The binder covers a largely helical surface of 50S ribosomal protein L7 from an Acholeplasmataceae bacterium, where hydrophobic side chains lie between lysine and arginine residues.

Target: MNRSKVLGYLGLARRANRLIAGSDAALWALSQGKARLVFIASDAARNTVNKFANKCHASNVPMINEYSSEELSKAIGKTLCKVLTVTDRGFSQAILGQLNGGIK

Starting minibinder, 86 residues: SKEIAEKLLEALRNGDKDAFDYYAPQLFPGEPYPGIYSKEELKNDPEKRKDAREMVSVLLRVLIDDGSKESLEKAASIVEELIAAN

Predicted structure:
């Protein structure tokens, strides 16, 4: 898995207005069917991780929990980001292709 | 090169997705856009050049598929920056 490439795609998704930051925004995107991939900071509170795991599962949206808040925030040029939502299928597919260590 | 970039700009202006698919992979970025790799990193690391090309291609594809005036203008600006970097 190439961590810098995944984080790079997040930066590009943000610049293309295809990334939403924040817990409330992520819940909105999930409820509207606009979420394609959700990142939850690895250092987020356990109840936050569990909440999004349940919501993402219910919406059939992949969730990634392997990047710290610092890594996510730096990737998009912000601070204190714990939840990021990719809203574009092209970016989500590119990112998931970098993380493809499972199903062949 | 400059000819490939000009054809890519024409494809973007016309919304020609087939031409975009043909020319975009042939464009070699000389500059980090949008800024995850420095110019020095791209100069010194072939794997980062490969990554940057792939990432820019995804970005341009997203923008051309969107097709809005703002998206197409952003895509054209990105291509012009790539031309200027070489």

Binder helix 4 lies across target G8, Y9, L12 and F91, with salt bridges to target K5 and R18 at either end. All structures and effects on binding are a model's calls, not measurements. Each mutant is built on and compared with the baseline, the best design so far. Residues are the binder's unless marked as the target's.

## Mutant 1

V62I enlarges a valine lying against target D88 and F91, while I78L changes a residue without steady contact. Once both are introduced, the predicted interaction weakens. The model cannot place the binder reliably, leaving the cause open.

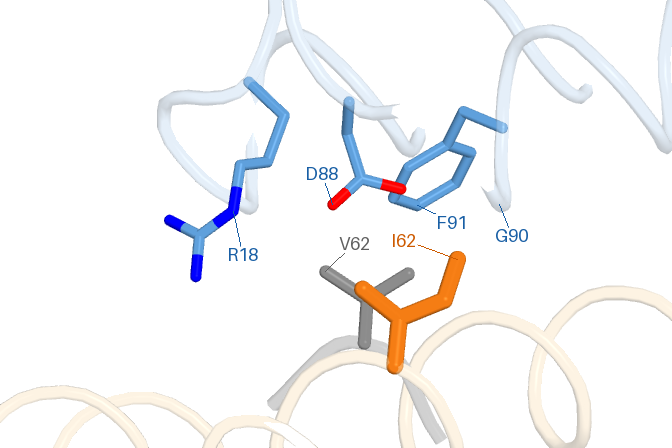
V62I near target R18, D88, G90 and F91, with the old side chain gray, the new orange and target residues blue. Each close-up shows one of several predicted models, with close polar atoms joined by dashes; the description keeps to bonds found in a majority of the models.

## Mutant 2

E54S removes a salt bridge to target K5. Y37M and V56A alter residues grazing target S4 and L12, respectively, and P34V one outside the interface. Modelled binding drops sharply. No dependable pose emerges, and the lost charge pair may contribute.

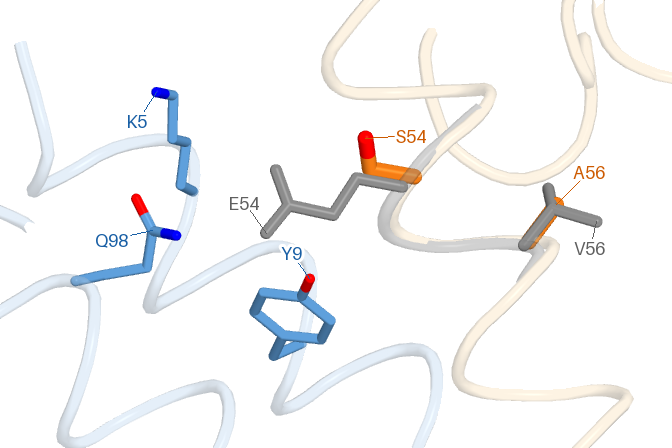
E54S and V56A with target K5, Y9 and Q98.

## Mutant 3

E54P replaces the same partner of target K5, L59E a leucine against target L12 and F91, and K74Y a lysine hydrogen-bonded to the target R15 backbone. The predicted change in binding is a large decrease. Placement is uncertain; proline may distort helix 4, and glutamate probably suits the hydrophobic patch poorly.

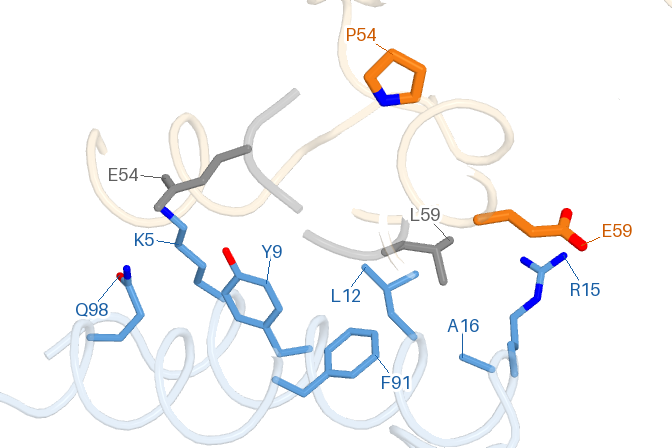
L59E and E54P laid onto the earlier pose, with target K5, L12 and F91.

## Mutant 4

Y33V removes a tyrosine that packs and hydrogen-bonds with target R15. M55K replaces a methionine covering target K5, G8 and Y9. The mutant shows poorer predicted binding. It finds no trustworthy pose, perhaps because packing is lost and the new lysine repels target K5.

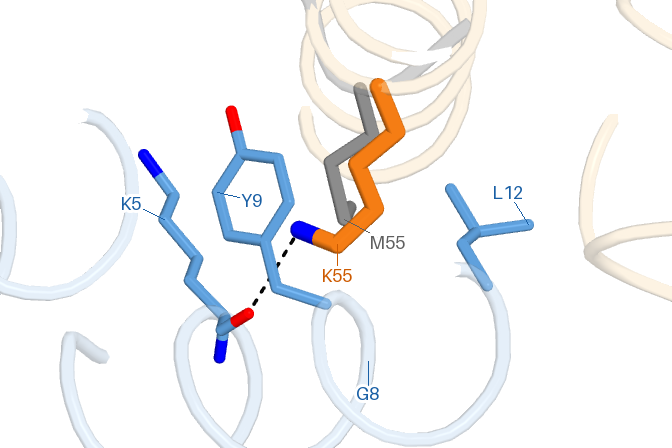
M55K with target K5, G8, Y9 and L12.

## Mutant 5

I36P and V56M change residues brushing target G8 and L12, respectively, while A24E and Q26K lie outside the interface. Taken as a whole, this mutant is expected to bind more tightly and becomes the baseline. P36 still brushes target G8 and M56 has no steady contact. D66 gains packing against target R18, while M55 loses target G8. Proline may steady the loop, though its effect is not isolated.

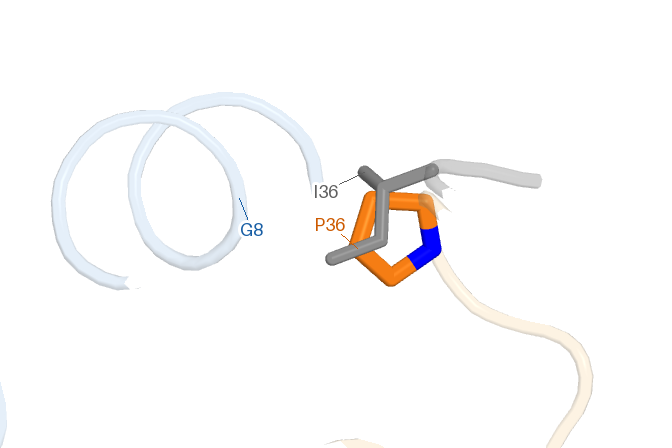
I36P beside target G8.

## Mutant 6

L59A shortens a leucine now only skimming target L12, A16 and F91. V62I enlarges a valine against target R18, D88 and F91. With both introduced, the modelled interaction strengthens, and they are kept.

A59 rests on target L12 and F91, and I62 on target G90 and F91. Y37, M55 and K74 gain packing on target S4, G8 and A16, respectively, while M55 loses target L12 and V58 loses target F91 and A94. The smaller alanine may let the helix settle differently.

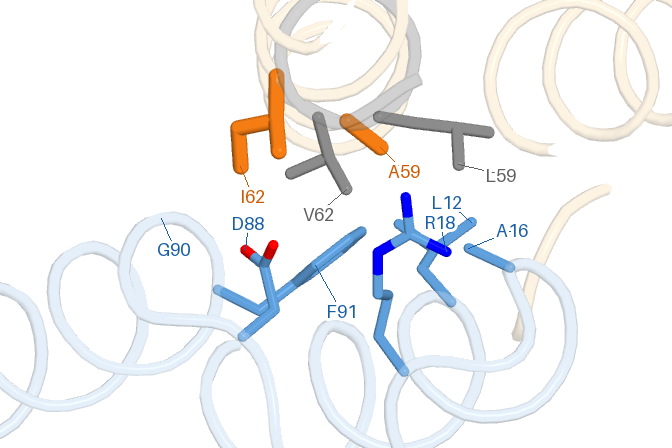
V62I and L59A with target L12, G90 and F91.

## Mutant 7

A59I and I62L change both residues resting on target F91. L63K replaces a leucine against target A16, and E70K a glutamate hydrogen-bonded to target N17. Binding drops steeply, per the model. No reliable pose results. Isoleucine may crowd the helix, and the lysines may repel target R18.

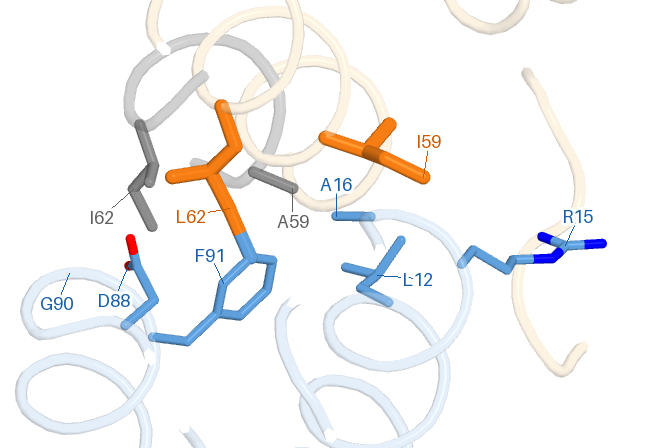
A59I and I62L with target L12, A16, G90 and F91.

## Mutant 8

L63M changes the leucine on target A16, D66L removes a salt bridge to target R18, and E70N alters the partner of target N17. The computed effect on binding is a decrease. The binder shifts: M63 retains target A16, but L66 and N70 make only glancing contacts, and S71 loses its hydrogen bond to target R18. That arginine likely favors acidic neighbors.

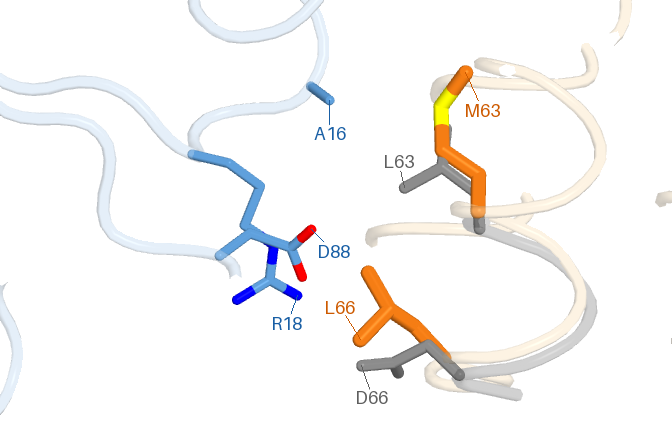
L63M and D66L with target A16, R18 and D88.

## Mutant 9

Y37F removes the hydroxyl from a ring against target S4, and I78V shortens a residue just reaching target R15. The mutant shows much poorer predicted binding. Both contacts persist, so they do not explain the loss.

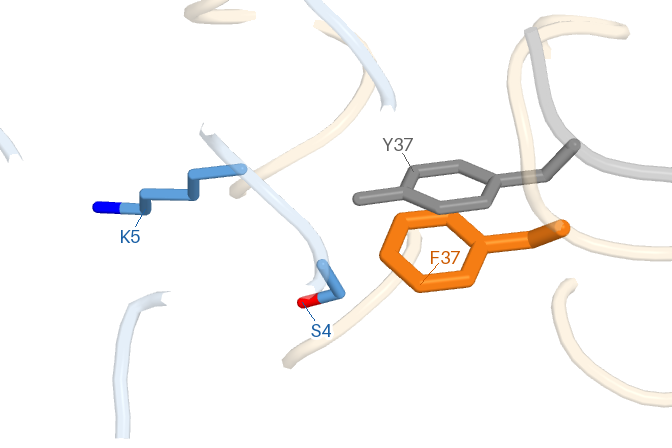
Y37F with target S4 and K5.

## Mutant 10

I78L reshapes the residue brushing target R15, while E31Y and K50E change positions without steady contact. This mutant is expected to bind more tightly than the baseline, and replaces it. Y31 and E50 stay off the target, but L78 now packs against target R15. That packing may help, although I78L was also in the unfavorable mutant 1, so context or the accompanying mutations probably matter.

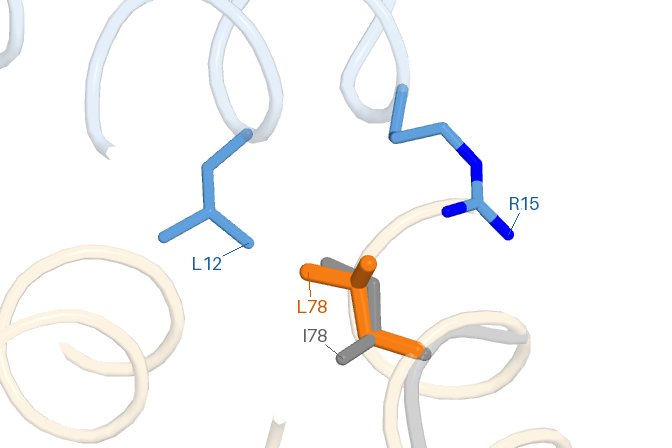
I78L with target L12 and R15.

## Mutant 11

P36V replaces a proline now seated on target S4 and G8, and E54D shortens the acid paired with target K5. Once they are introduced, the predicted interaction weakens. V36 only skims target S4, L7 and G8, and D54 only brushes target K5 and Y9. Aspartate may be too short for the salt bridge, and valine may loosen the loop.

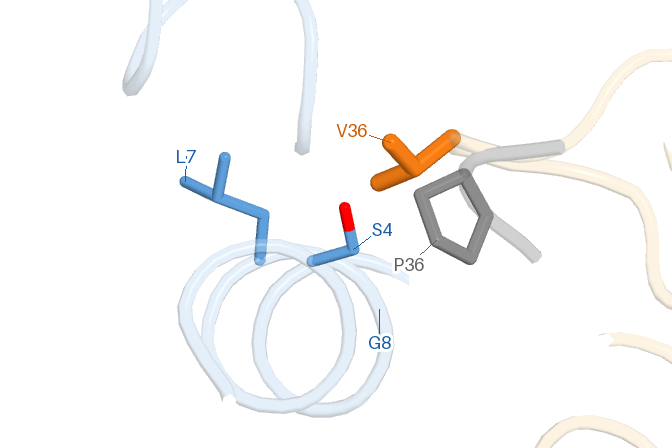
P36V with target S4, L7 and G8.

## Mutant 12

I62L changes the branching against target G90 and F91, and L63V shortens the residue on target A16. Modelled binding falls greatly. L62 keeps the same partners, while V63 trades target A16 for target F91. Side-chain shape seems to matter here beyond hydrophobicity.

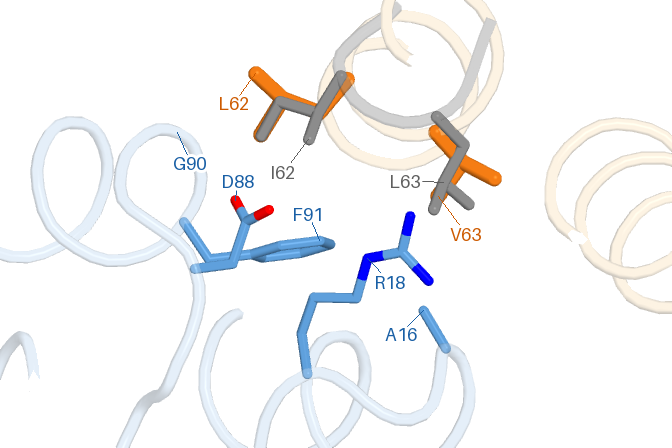
I62L and L63V with target A16, G90 and F91.

## Mutant 13

L9K in helix 1 and P29E in helix 2 add charges at positions lacking steady target contact. The predicted change in binding is an increase, and both carry forward. Neither new residue engages the target, so any benefit is presumably indirect.

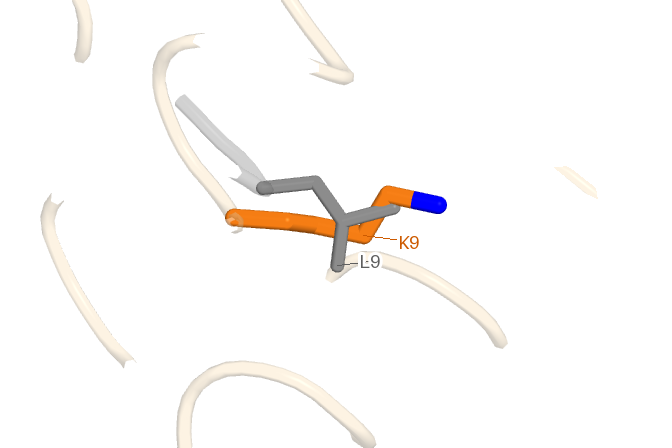
L9K, with no target residue close enough to draw.

## Mutant 14

P34Q and S38T in the loop and A52S in helix 4 all change residues outside the interface. The mutant shows poorer computed binding. The new residues stay off the target, and Y33 gains a hydrogen bond to the target G8 backbone, which leaves the decline unexplained.

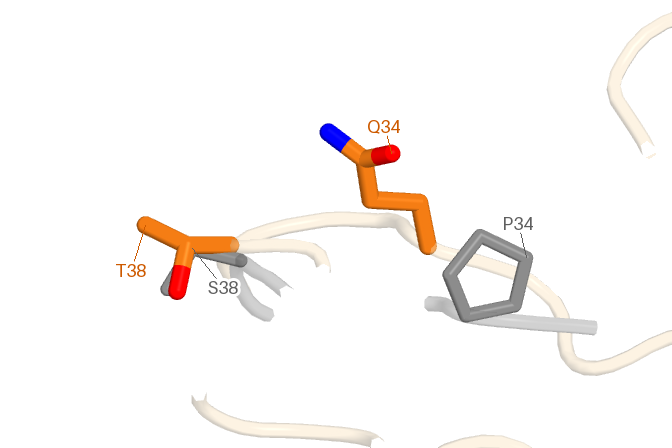
P34Q and S38T, with no target residue nearby.

## Mutant 15

S38T is paired with R61K in helix 4; neither original residue steadily touches the target. Together they are expected to bind far less tightly than the baseline. No new contact explains this, though both mutants carrying S38T fare worse.

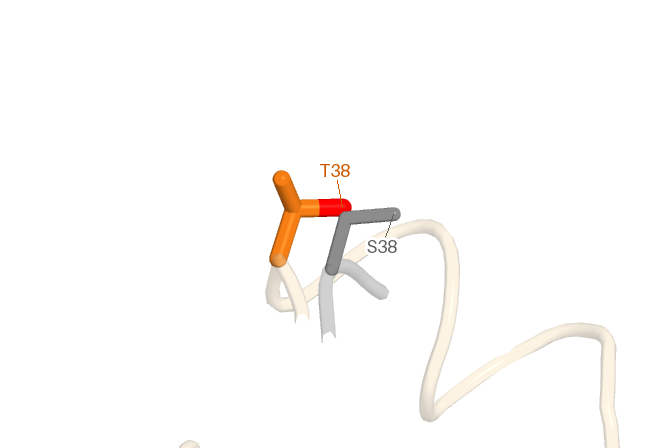
S38T, with no target residue in range.

## Mutant 16

G30Q and P34Q replace a glycine and a proline without steady target partners. Once they are introduced, the predicted interaction persists about unaltered, and the baseline stays. Neither glutamine engages the target, which may explain the tolerance.

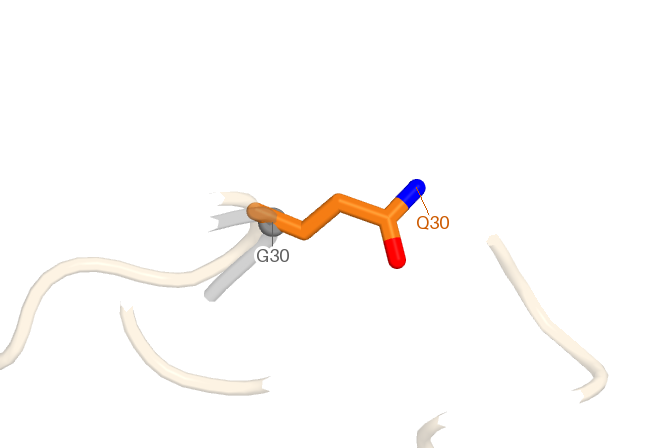
G30Q, with no target residue nearby.

## Mutant 17

I64L and I83V alter residues outside the interface in helices 4 and 5. Binding holds roughly steady, per the model, and neither is kept. Both remain off the target, and these conservative changes probably preserve the fold.

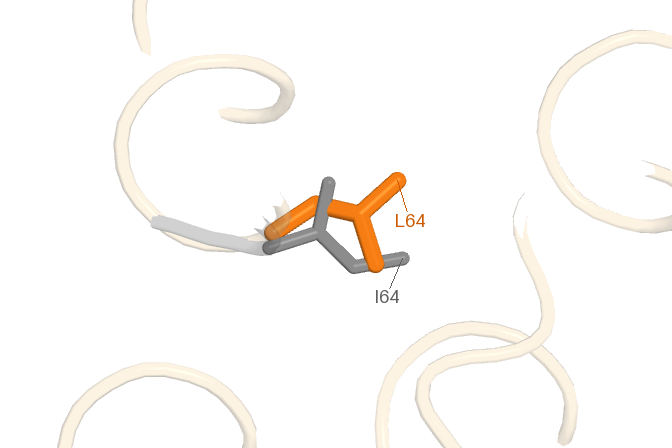
I64L, with no target residue in range.

## Mutant 18

L63M changes the leucine on target A16, and E70N removes an acid now paired with target R18. The computed effect on binding is a large decrease. M63 still meets target A16, but K74 no longer does, and N70 has no steady partner. The lost salt bridge is a plausible cause, though methionine may share the blame.

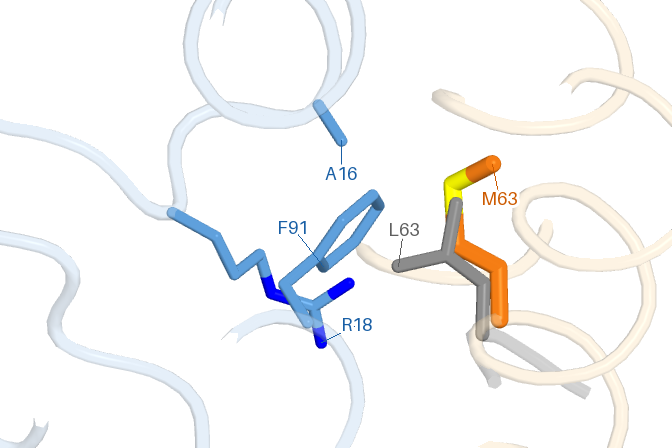
L63M with target A16, R18 and F91.

## Mutant 19

P34Q, R61K and A85S change residues with no lasting target contact. The mutant shows essentially unchanged predicted binding and is not adopted. None gains a contact. Tolerance of P34Q and R61K here points to S38T as the likely liability in mutants 14 and 15.

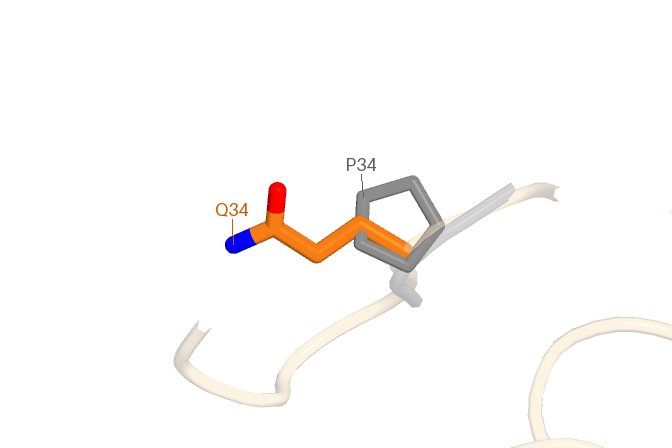
P34Q, with no target residue nearby.

## What the target favors

The best design is mutant 13, predicted to bind far better than the start, with a confidently modelled interface. It carries L9K, A24E, Q26K, P29E, E31Y, I36P, K50E, V56M, L59A, V62I and I78L.

Final sequence: SKEIAEKLKEALRNGDKDAFDYYEPKLFEGYPYPGPYSKEELKNDPEKREDAREMMSVALRILIDDGSKESLEKAASLVEELIAAN

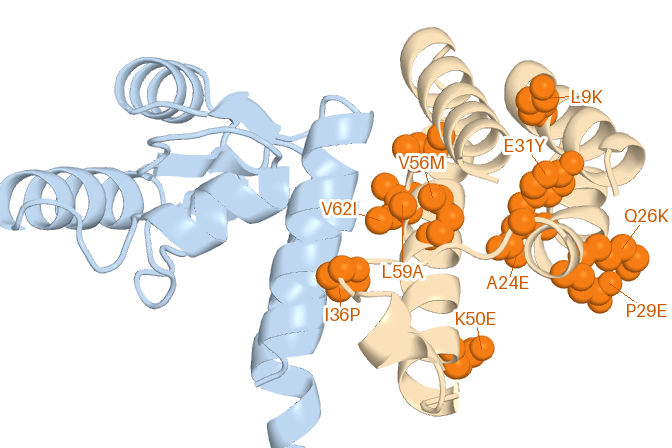
The final complex, with the target pale blue, the binder pale orange and side chains differing from the start as orange spheres.

The predictions favor a closely fitted hydrophobic face on helix 4: M55 and V58 on target Y9, M56 and a small A59 on target L12, I62 on target G90 and F91, and L63 on target A16. Beside it, loop residues P36 and Y37 cover target S4, and Y33 meets target L12.

Around that face, they favor acids that reach the target's basic residues: D51 and E54 for target K5, D66 and E70 for target R18, and E81 for target R15, where L78 adds packing.

They disfavor combinations that put charge at positions 55, 59 or 63, shorten or remove the acids at 54, 66 or 70, or include I62L, P36V, S38T or Y37F with I78V. Since every mutant combines mutations, these single-position preferences remain inferences.